The target is a DUF5611 domain-containing protein from Archaea.

Target sequence: MQIQPIKRGHGKNLEGDGLRRILADVFGEEHVGESSGKYEVFYGALNPLRTWLEGKGLAVETIMKKDVDEEVARDTIKKYNQFLDRATGYTAKERIKRARKGG

Starting minibinder: NHLTRAQKIKLAYRKTPNQFFYILLHKGGESEEKQFKMFKSALLNFKADLKRIGATKKQFKKGMRDALEVLLEASKPFKNSYIAEFKRIAQ

Backbone model:
């Protein structure tokens, strides 16, 4: 499990149905489920992505499907990054910059 | 498990994007440098695997090109020097 930081002031966009809407927009509504206030996505190599609001952050849990081909992996990576961008309010560039300071 | 050479190459082609995806998904909280080292190691291991299995020149070039495309998507925001190193290895 990882807790992804949410940009200050962005968390209100995730309240209520907000997180579900982002998941549906990125992955497709038919691939998004809800269980006990947490969301599950079965898409591409994600089997599943589980995600929910945890304190001031975004909890992310993933299980990978094995043996996907290159095209499926690329598409899944693009969608995963799009999801994190929209859900956290940080771009991938901003997220890796935050990781650089930890190195 | 008795696998032909062709089956071993097909398995290697699929295993490597999963390794890049695993690093993105589970190691994204590590420093950029640590993530780079993991990606680099996975790419080098794939290169070595293709040679060990006996991939033809065409199979090798296809495998490295396809692996690089996935890797570049997974490491898109990395420093230019890291991206250049991935490209150098995949040549």
């Amino acid at each position: 499990m990882q807790i992804q930081p949410i940009k200050r002031g962005h968390g209100k966009n995730l309240e209520g149905d907000g997180l579900r809407r982002i998941l549906a927009d990125v992955f497709g509504e038919e691939h998004v489920g809800e269980s006990s206030g947490k969301y599950e996505v079965f898409y591409g190599a994600l089997n599943p992505l589980r995600t929910w609001l945890e304190g001031k952050g975004l909890a992310v849990e993933t299980i990978m499907k094995k043996d996907v081909d290159e095209e499926v992996a690329r598409d899944t990576i693009k969608k995963y990054n799009q999801f994190l961008d929209r859900a956290t309010g940080y771009t991938a560039k901003e997220r890796i910059k935050r990781a650089r300071k930890g190195g | 498990n008795h696998l032909t050479r062709a089956q071993k190459i097909k398995l290697a082609y699929r295993k490597t994007p999963n390794q890049f995806f695993y690093i993105l998904l589970h190691k994204g909280g590590e420093s950029e440098e640590k993530q780079f080292k993991m990606f680099k190691s996975a790419l080098l291991n794939f290169k070595a695997d293709l040679k060990r299995i006996g991939a033809t020149k065409k199979q090798f070039k296809k495998g490295m090109r396809d692996a690089l495309e996935v890797l570049l998507e997974a490491s898109k925001p990395f420093k230019n020097s890291y991206i250049a190193e991935f490209k150098r290895i995949a040549q």

All structures and binding effects here are computed estimates that would need confirming by experiment.

## Step 1: Position 69

Q: Before I put E69W on the order sheet, does it hurt binding compared with the starting design, our first baseline?

A: Yes, predicted binding suffers badly. On helix 3, the binder's Glu69 forms a salt bridge with target Arg74, though it also lies near the like-charged target Glu70. With tryptophan, the binder cannot be placed reliably, so either lost charge or added bulk could be responsible. Glu69 stays.

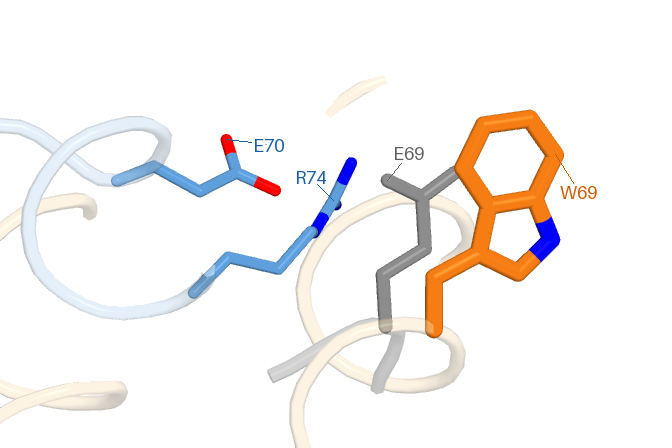
E69W, with the old side chain in gray, the new one in orange, and target Glu70 and Arg74 in blue. In every panel, a dashed line is a polar contact in that particular model; the text follows the consensus of the predictions, so the two can differ.

## Step 2: Position 24

Q: What is the expected binding outcome of L24E relative to the baseline?

A: Likely much impaired. Leu24, on binder helix 1, rests against target Ile77 and Tyr80. The glutamate variant has no dependable binding arrangement, plausibly because burying a charge against these largely nonpolar side chains is costly. Leucine is kept.

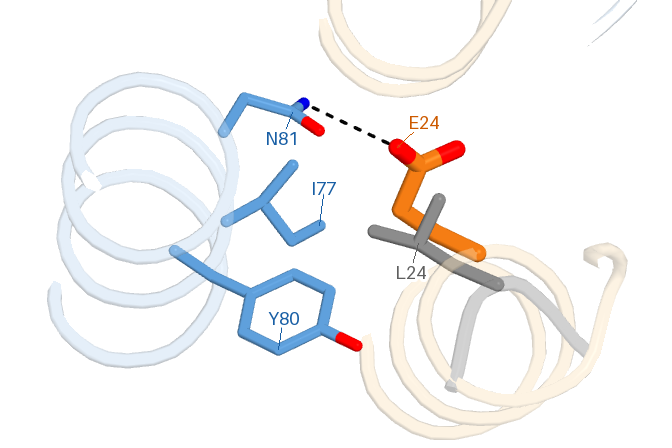
L24E beside target Ile77, Tyr80 and Asn81.

## Step 3: Position 18

Q: Say we engineer N18E into the binder. Gain, loss, or no real change?

A: A large predicted loss. Asn18 on binder helix 1 lies against target Met64 and Lys66. How the variant would dock is uncertain, but a longer, charged side chain may fit poorly where the target's strand gives way to a loop. The change is dropped.

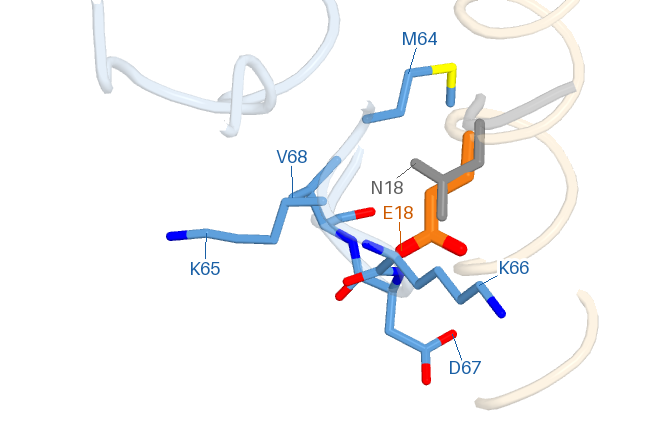
N18E laid onto the earlier design's pose, near target Met64, Lys66, Asp67 and Val68.

## Step 4: Positions 31 and 77

Q: Before I order S31D with P77L, does the pair hurt binding?

A: Yes, modelled binding falls sharply. Both are binder loop positions. Ser31 only grazes target Ala99, whereas Pro77 contacts target Ala92, Lys93 and Ile96 and has a backbone hydrogen bond to Lys93. Position 77 has more to lose, but the variant yields no trustworthy complex and the two effects cannot be separated. Neither change is kept.

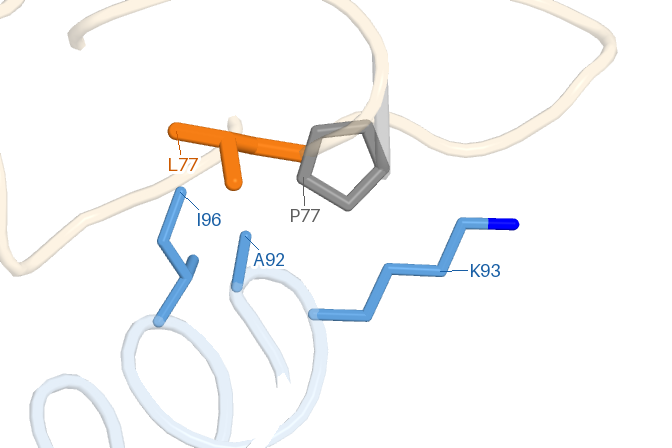
P77L with target Ala92, Lys93 and Ile96.

## Step 5: Positions 17 and 26

Q: How are P17I and H26T together expected to compare with the baseline?

A: Likely much improved. On binder helix 1, Pro17 skims target Glu70 and Ala73, and His26 skims target Gln2 and Thr62. Their replacements make firmer contact, Ile17 with Glu70 and Thr26 with Thr62.

Binder Tyr13 gains a hydrogen bond to target Glu70, binder Arg14 a salt bridge to target Asp69, and binder Asn18 a hydrogen bond to the backbone of target Asp67, while binder Phe21 and Leu25 give up some contacts. Removing a proline may steady the helix, though neither change can be credited alone. This variant becomes the baseline.

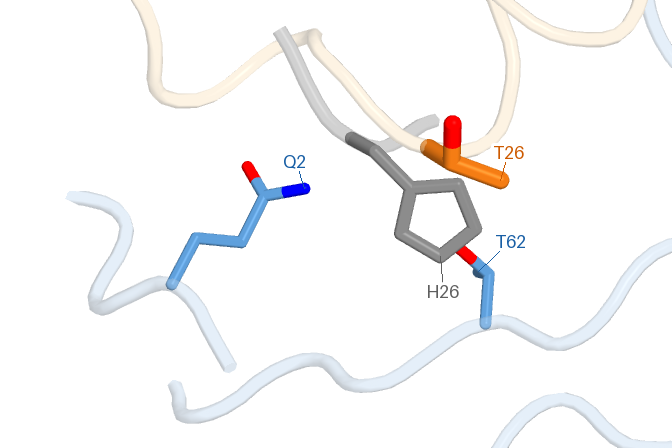
H26T beside target Gln2 and Thr62.

## Step 6: Positions 21 and 25

Q: Suppose we introduce F21D and L25K. Gain, loss, or no real change?

A: A heavy computed loss. On binder helix 1, Phe21 touches target Met64, Glu70, Ala73, Arg74 and Ile77, while binder Leu25 nestles among target Leu46, Met64, Thr76, Ile77 and Tyr80. No convincing docking emerges for the variant. Putting charges into this mostly hydrophobic patch is a likely cause, with each one's share unknown. The baseline stands.

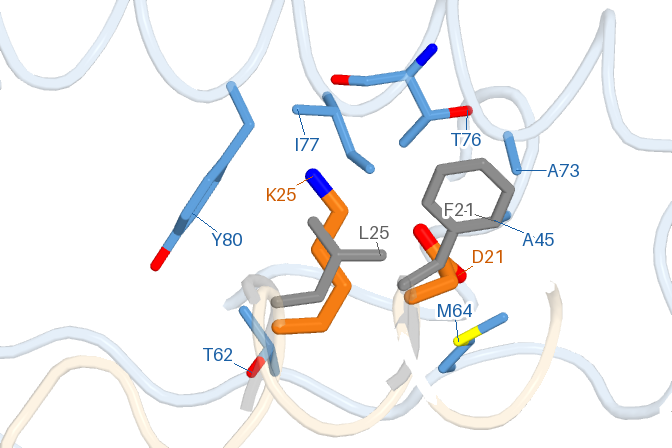
F21D and L25K laid onto the earlier design's pose, with target residues including Met64, Ile77 and Tyr80.

## Step 7: Position 32

Q: Before E32Y goes on the order sheet, does it hurt binding?

A: No, it is predicted to be essentially neutral. Glu32 on binder helix 2 leans on target Ile96 and Arg100, forming a salt bridge with the latter. Tyrosine touches both without the charge pairing, and binder residues 77 to 79 shed some contacts. The ring's broad surface may compensate. Glu32 remains.

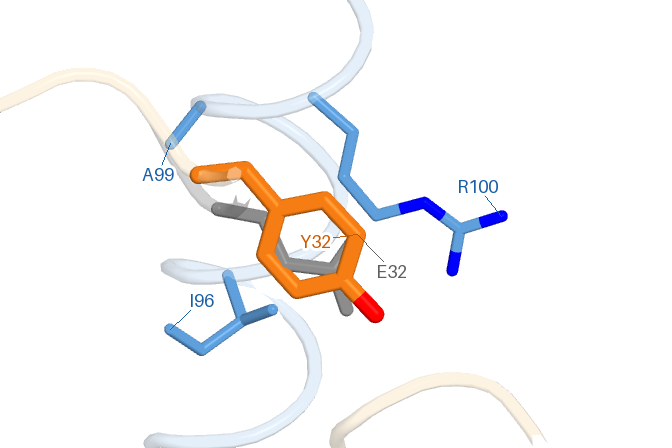
E32Y near target Ile96, Ala99 and Arg100.

## Step 8: Position 25

Q: What binding outcome should we expect from L25F?

A: Likely far weaker than the baseline. Phenylalanine at this helix 1 site keeps leucine's contacts with target Leu46, Met64 and Tyr80 but loses Thr76 and Ile77, and its backbone hydrogen bond moves from target Thr62 to Gln2. The binder shifts, breaking links from its Tyr13, Arg14 and Ile17 to target Asp69 and Glu70. The ring is probably too bulky here, and leucine stays.

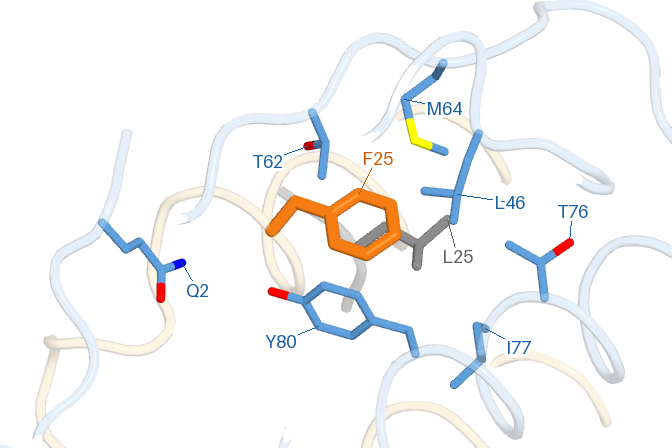
L25F among target Gln2, Leu46, Thr62, Met64, Thr76, Ile77 and Tyr80.

## Step 9: Position 18

Q: Say we build in N18V. Gain, loss, or no real change?

A: A predicted loss. Binder Asn18 now hydrogen-bonds to the backbone of target Asp67 and Val68. Valine's side chain cannot do this and merely brushes target Met64 and Lys66, while binder Arg14 loses its hydrogen bond to Asp67. Together with N18E, this suggests that the site prefers a short, neutral hydrogen-bond donor. Asn18 is retained.

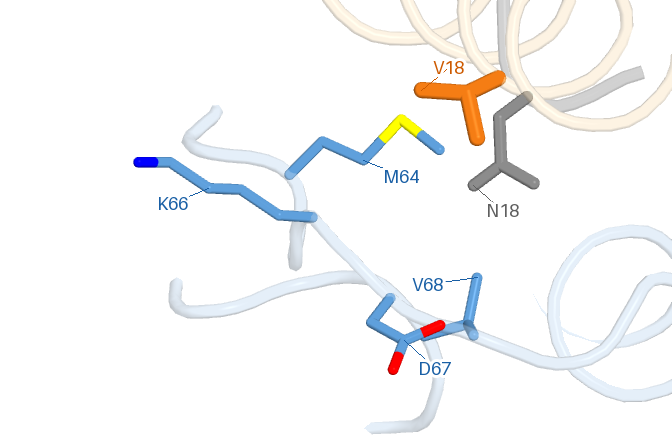
N18V with target Met64, Lys66, Asp67 and Val68.

## Step 10: Position 14

Q: Before I order R14Q, tell me: does it hurt binding?

A: Yes, computed binding suffers greatly. Arg14 on binder helix 1 forms salt bridges with target Asp67 and Asp69 and a hydrogen bond to the Asp67 backbone. The glutamine variant finds no well-defined position on the target. This acidic loop probably needs the charge and reach of arginine, which stays.

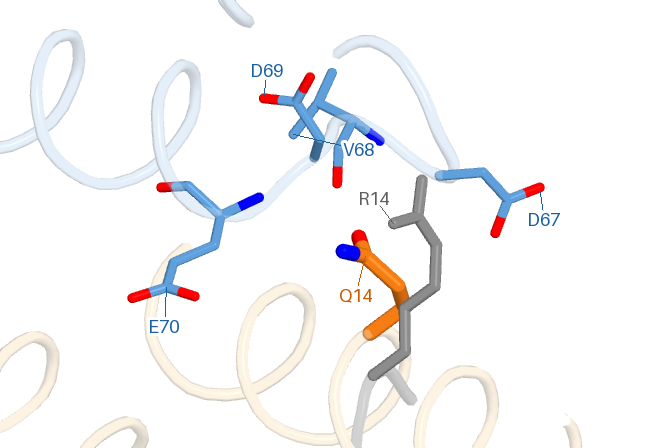
R14Q beside target Asp67, Val68, Asp69 and Glu70.

## Step 11: Position 79

Q: How is K79I expected to bind relative to the baseline?

A: Likely comparably. Lys79, in a binder loop, sits against target Arg100, bringing two positive charges close. Isoleucine keeps the contact without the repulsion, while binder Pro77 loses touch with target Ala92. The repulsion may simply cost little, and the change is not carried forward.

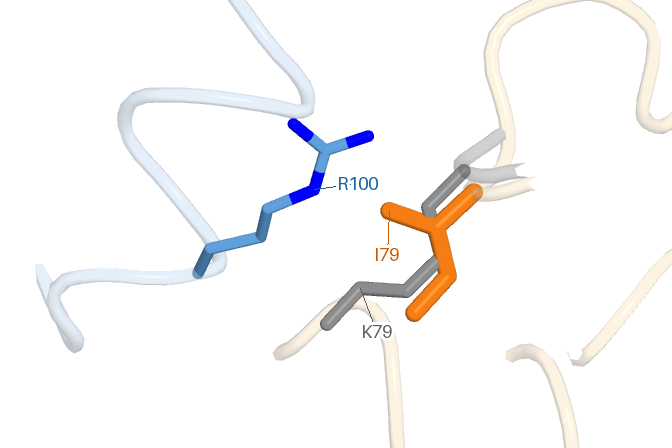
K79I next to target Arg100.

## Step 12: Position 21

Q: Say we engineer F21A into the binder. Gain, loss, or no real change?

A: A predicted gain. Alanine at this helix 1 site still meets target Met64 and Ile77 but gives up the ring's contacts with Glu70, Ala73 and Arg74. Binder Leu24 now reaches target Tyr80, and binder Glu69 and Val70 engage target Arg74, the former through a salt bridge. Binder Tyr13, Leu25 and Thr26 lose some interactions. The smaller side chain may let helices 1 and 3 settle more comfortably on the target. F21A joins the baseline.

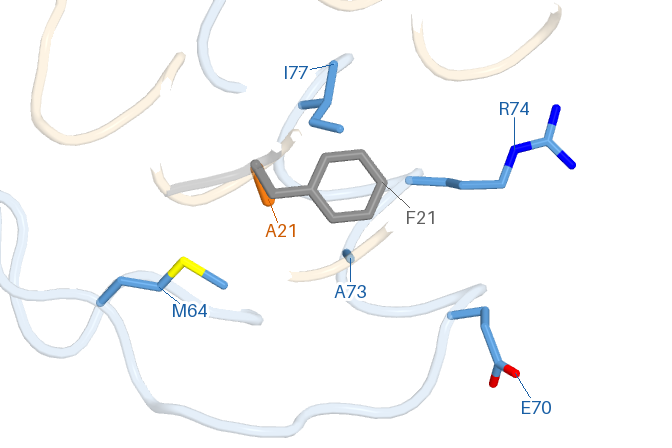
F21A among target Met64, Glu70, Ala73, Arg74 and Ile77.

## Step 13: Position 10

Q: If I add K10R to the order, does binding suffer?

A: No, the modelled effect is essentially neutral. Lysine and arginine at this helix 1 position both hardly reach target Glu70, which may explain why the choice matters little. Binder Arg14 loses its salt bridge to target Asp69 without evident cost. Lys10 stays.

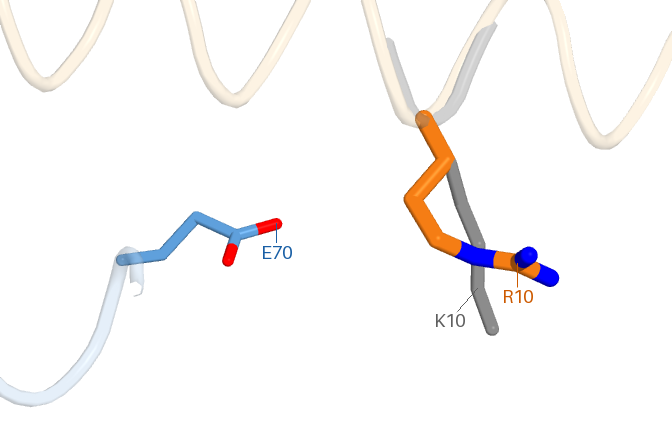
K10R near target Glu70.

## Step 14: Position 17

Q: What is the expected outcome of I17V?

A: Likely comparable to the baseline. Both branched side chains rest on target Glu70 from binder helix 1, so isoleucine's extra carbon appears to add little. The baseline keeps Ile17.

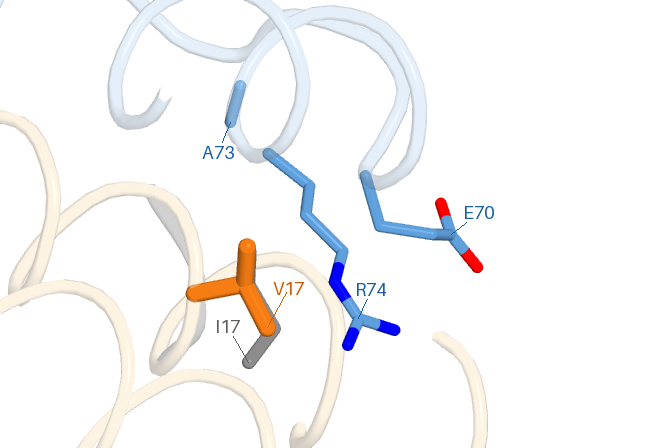
I17V with target Glu70, Ala73 and Arg74.

## Step 15: Position 25

Q: Suppose we make L25T. Gain, loss, or no real change?

A: No real change is predicted. Threonine at this helix 1 site keeps contact with target Met64 and Tyr80, loses Leu46 and Thr76, and lies against Thr62, with its backbone hydrogen bond moving to target Gln2. Binder Thr26 gains hydrogen bonds to Thr62, perhaps offsetting polar links lost by binder Arg14 and Asn18. A smaller residue seems better tolerated than a larger one, although L25F is assessed with Phe21 still present. Leu25 remains.

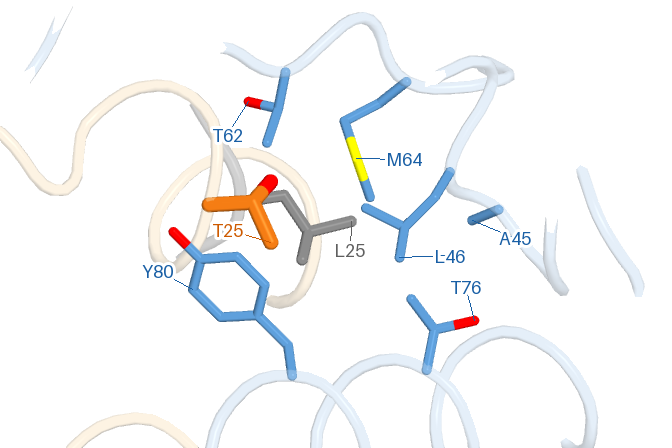
L25T among target Ala45, Leu46, Thr62, Met64, Thr76 and Tyr80.

## Step 16: Positions 73 and 74

Q: Before I order E73D with A74K, does the pair hurt binding?

A: Yes, predicted binding suffers. On binder helix 3, Glu73 has a backbone hydrogen bond with target Asn81, and binder Ala74 sits against target Ile77. Neither replacement holds a lasting contact. Binder Leu24 also parts from target Tyr80, and binder Glu69 and Val70 from target Arg74, despite some new contacts along helix 1. Lysine may fit poorly beside Ile77, or aspartate may weaken the helix, but neither is assessed alone. Both are discarded.

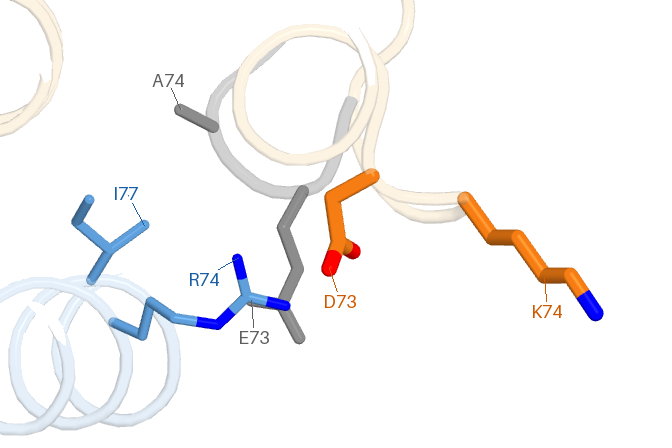
E73D and A74K beside target Arg74 and Ile77.

## Step 17: Position 77

Q: What is the expected binding outcome of P77G relative to the baseline?

A: Likely improved. Pro77 in the binder's loop rests on target Ala92 and Ile96, whereas glycine only skims that surface, so its own contacts do not explain the result. Nearby, binder Glu73 adds a hydrogen bond to target Asn81, and binder Lys79 meets target Arg100 despite their like charges. Glycine's flexibility may let these neighbors adjust. The change is kept.

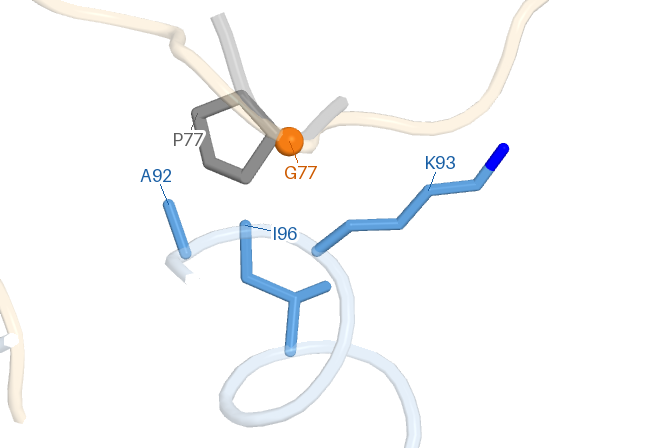
P77G with target Ala92, Lys93 and Ile96.

## What the predictions favor

The best design of the series carries P17I, F21A, H26T and P77G. It is predicted to bind far better than the start, with a confidently modelled interface.

Final sequence: NHLTRAQKIKLAYRKTINQFAYILLTKGGESEEKQFKMFKSALLNFKADLKRIGATKKQFKKGMRDALEVLLEASKGFKNSYIAEFKRIAQ

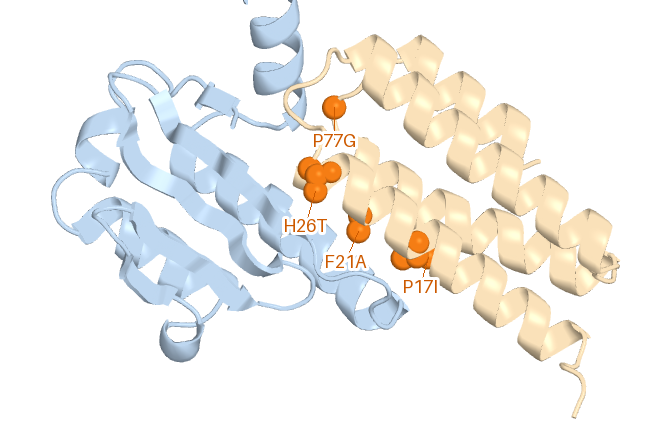
The whole final complex, with the target in pale blue, the binder in pale orange, and side chains that differ from the start as orange spheres.

At the target's acidic loop, Asp67 to Asp69, the predictions favor a long, positive side chain at binder position 14 and asparagine at 18 to hydrogen-bond with the backbone. Isoleucine and valine serve about equally at 17, against target Glu70. Threonine at 26 is supported only as part of a pair with Ile17.

At the hydrophobic patch around target Met64, Ile77 and Tyr80, they favor uncharged side chains of modest size: alanine at binder position 21, leucine at 24, and leucine or threonine at 25. Binder Glu73 and Ala74 are best kept together, facing target Ile77 and Asn81, and glycine is preferred at loop position 77. Binder positions 10, 32 and 79 tolerate the replacements tried.

The predictions argue against putting charges into the hydrophobic patch, phenylalanine at binder position 21 or 25, or tryptophan at 69, and against giving up the polar bonds that Arg14 and Asn18 make with the target's loop.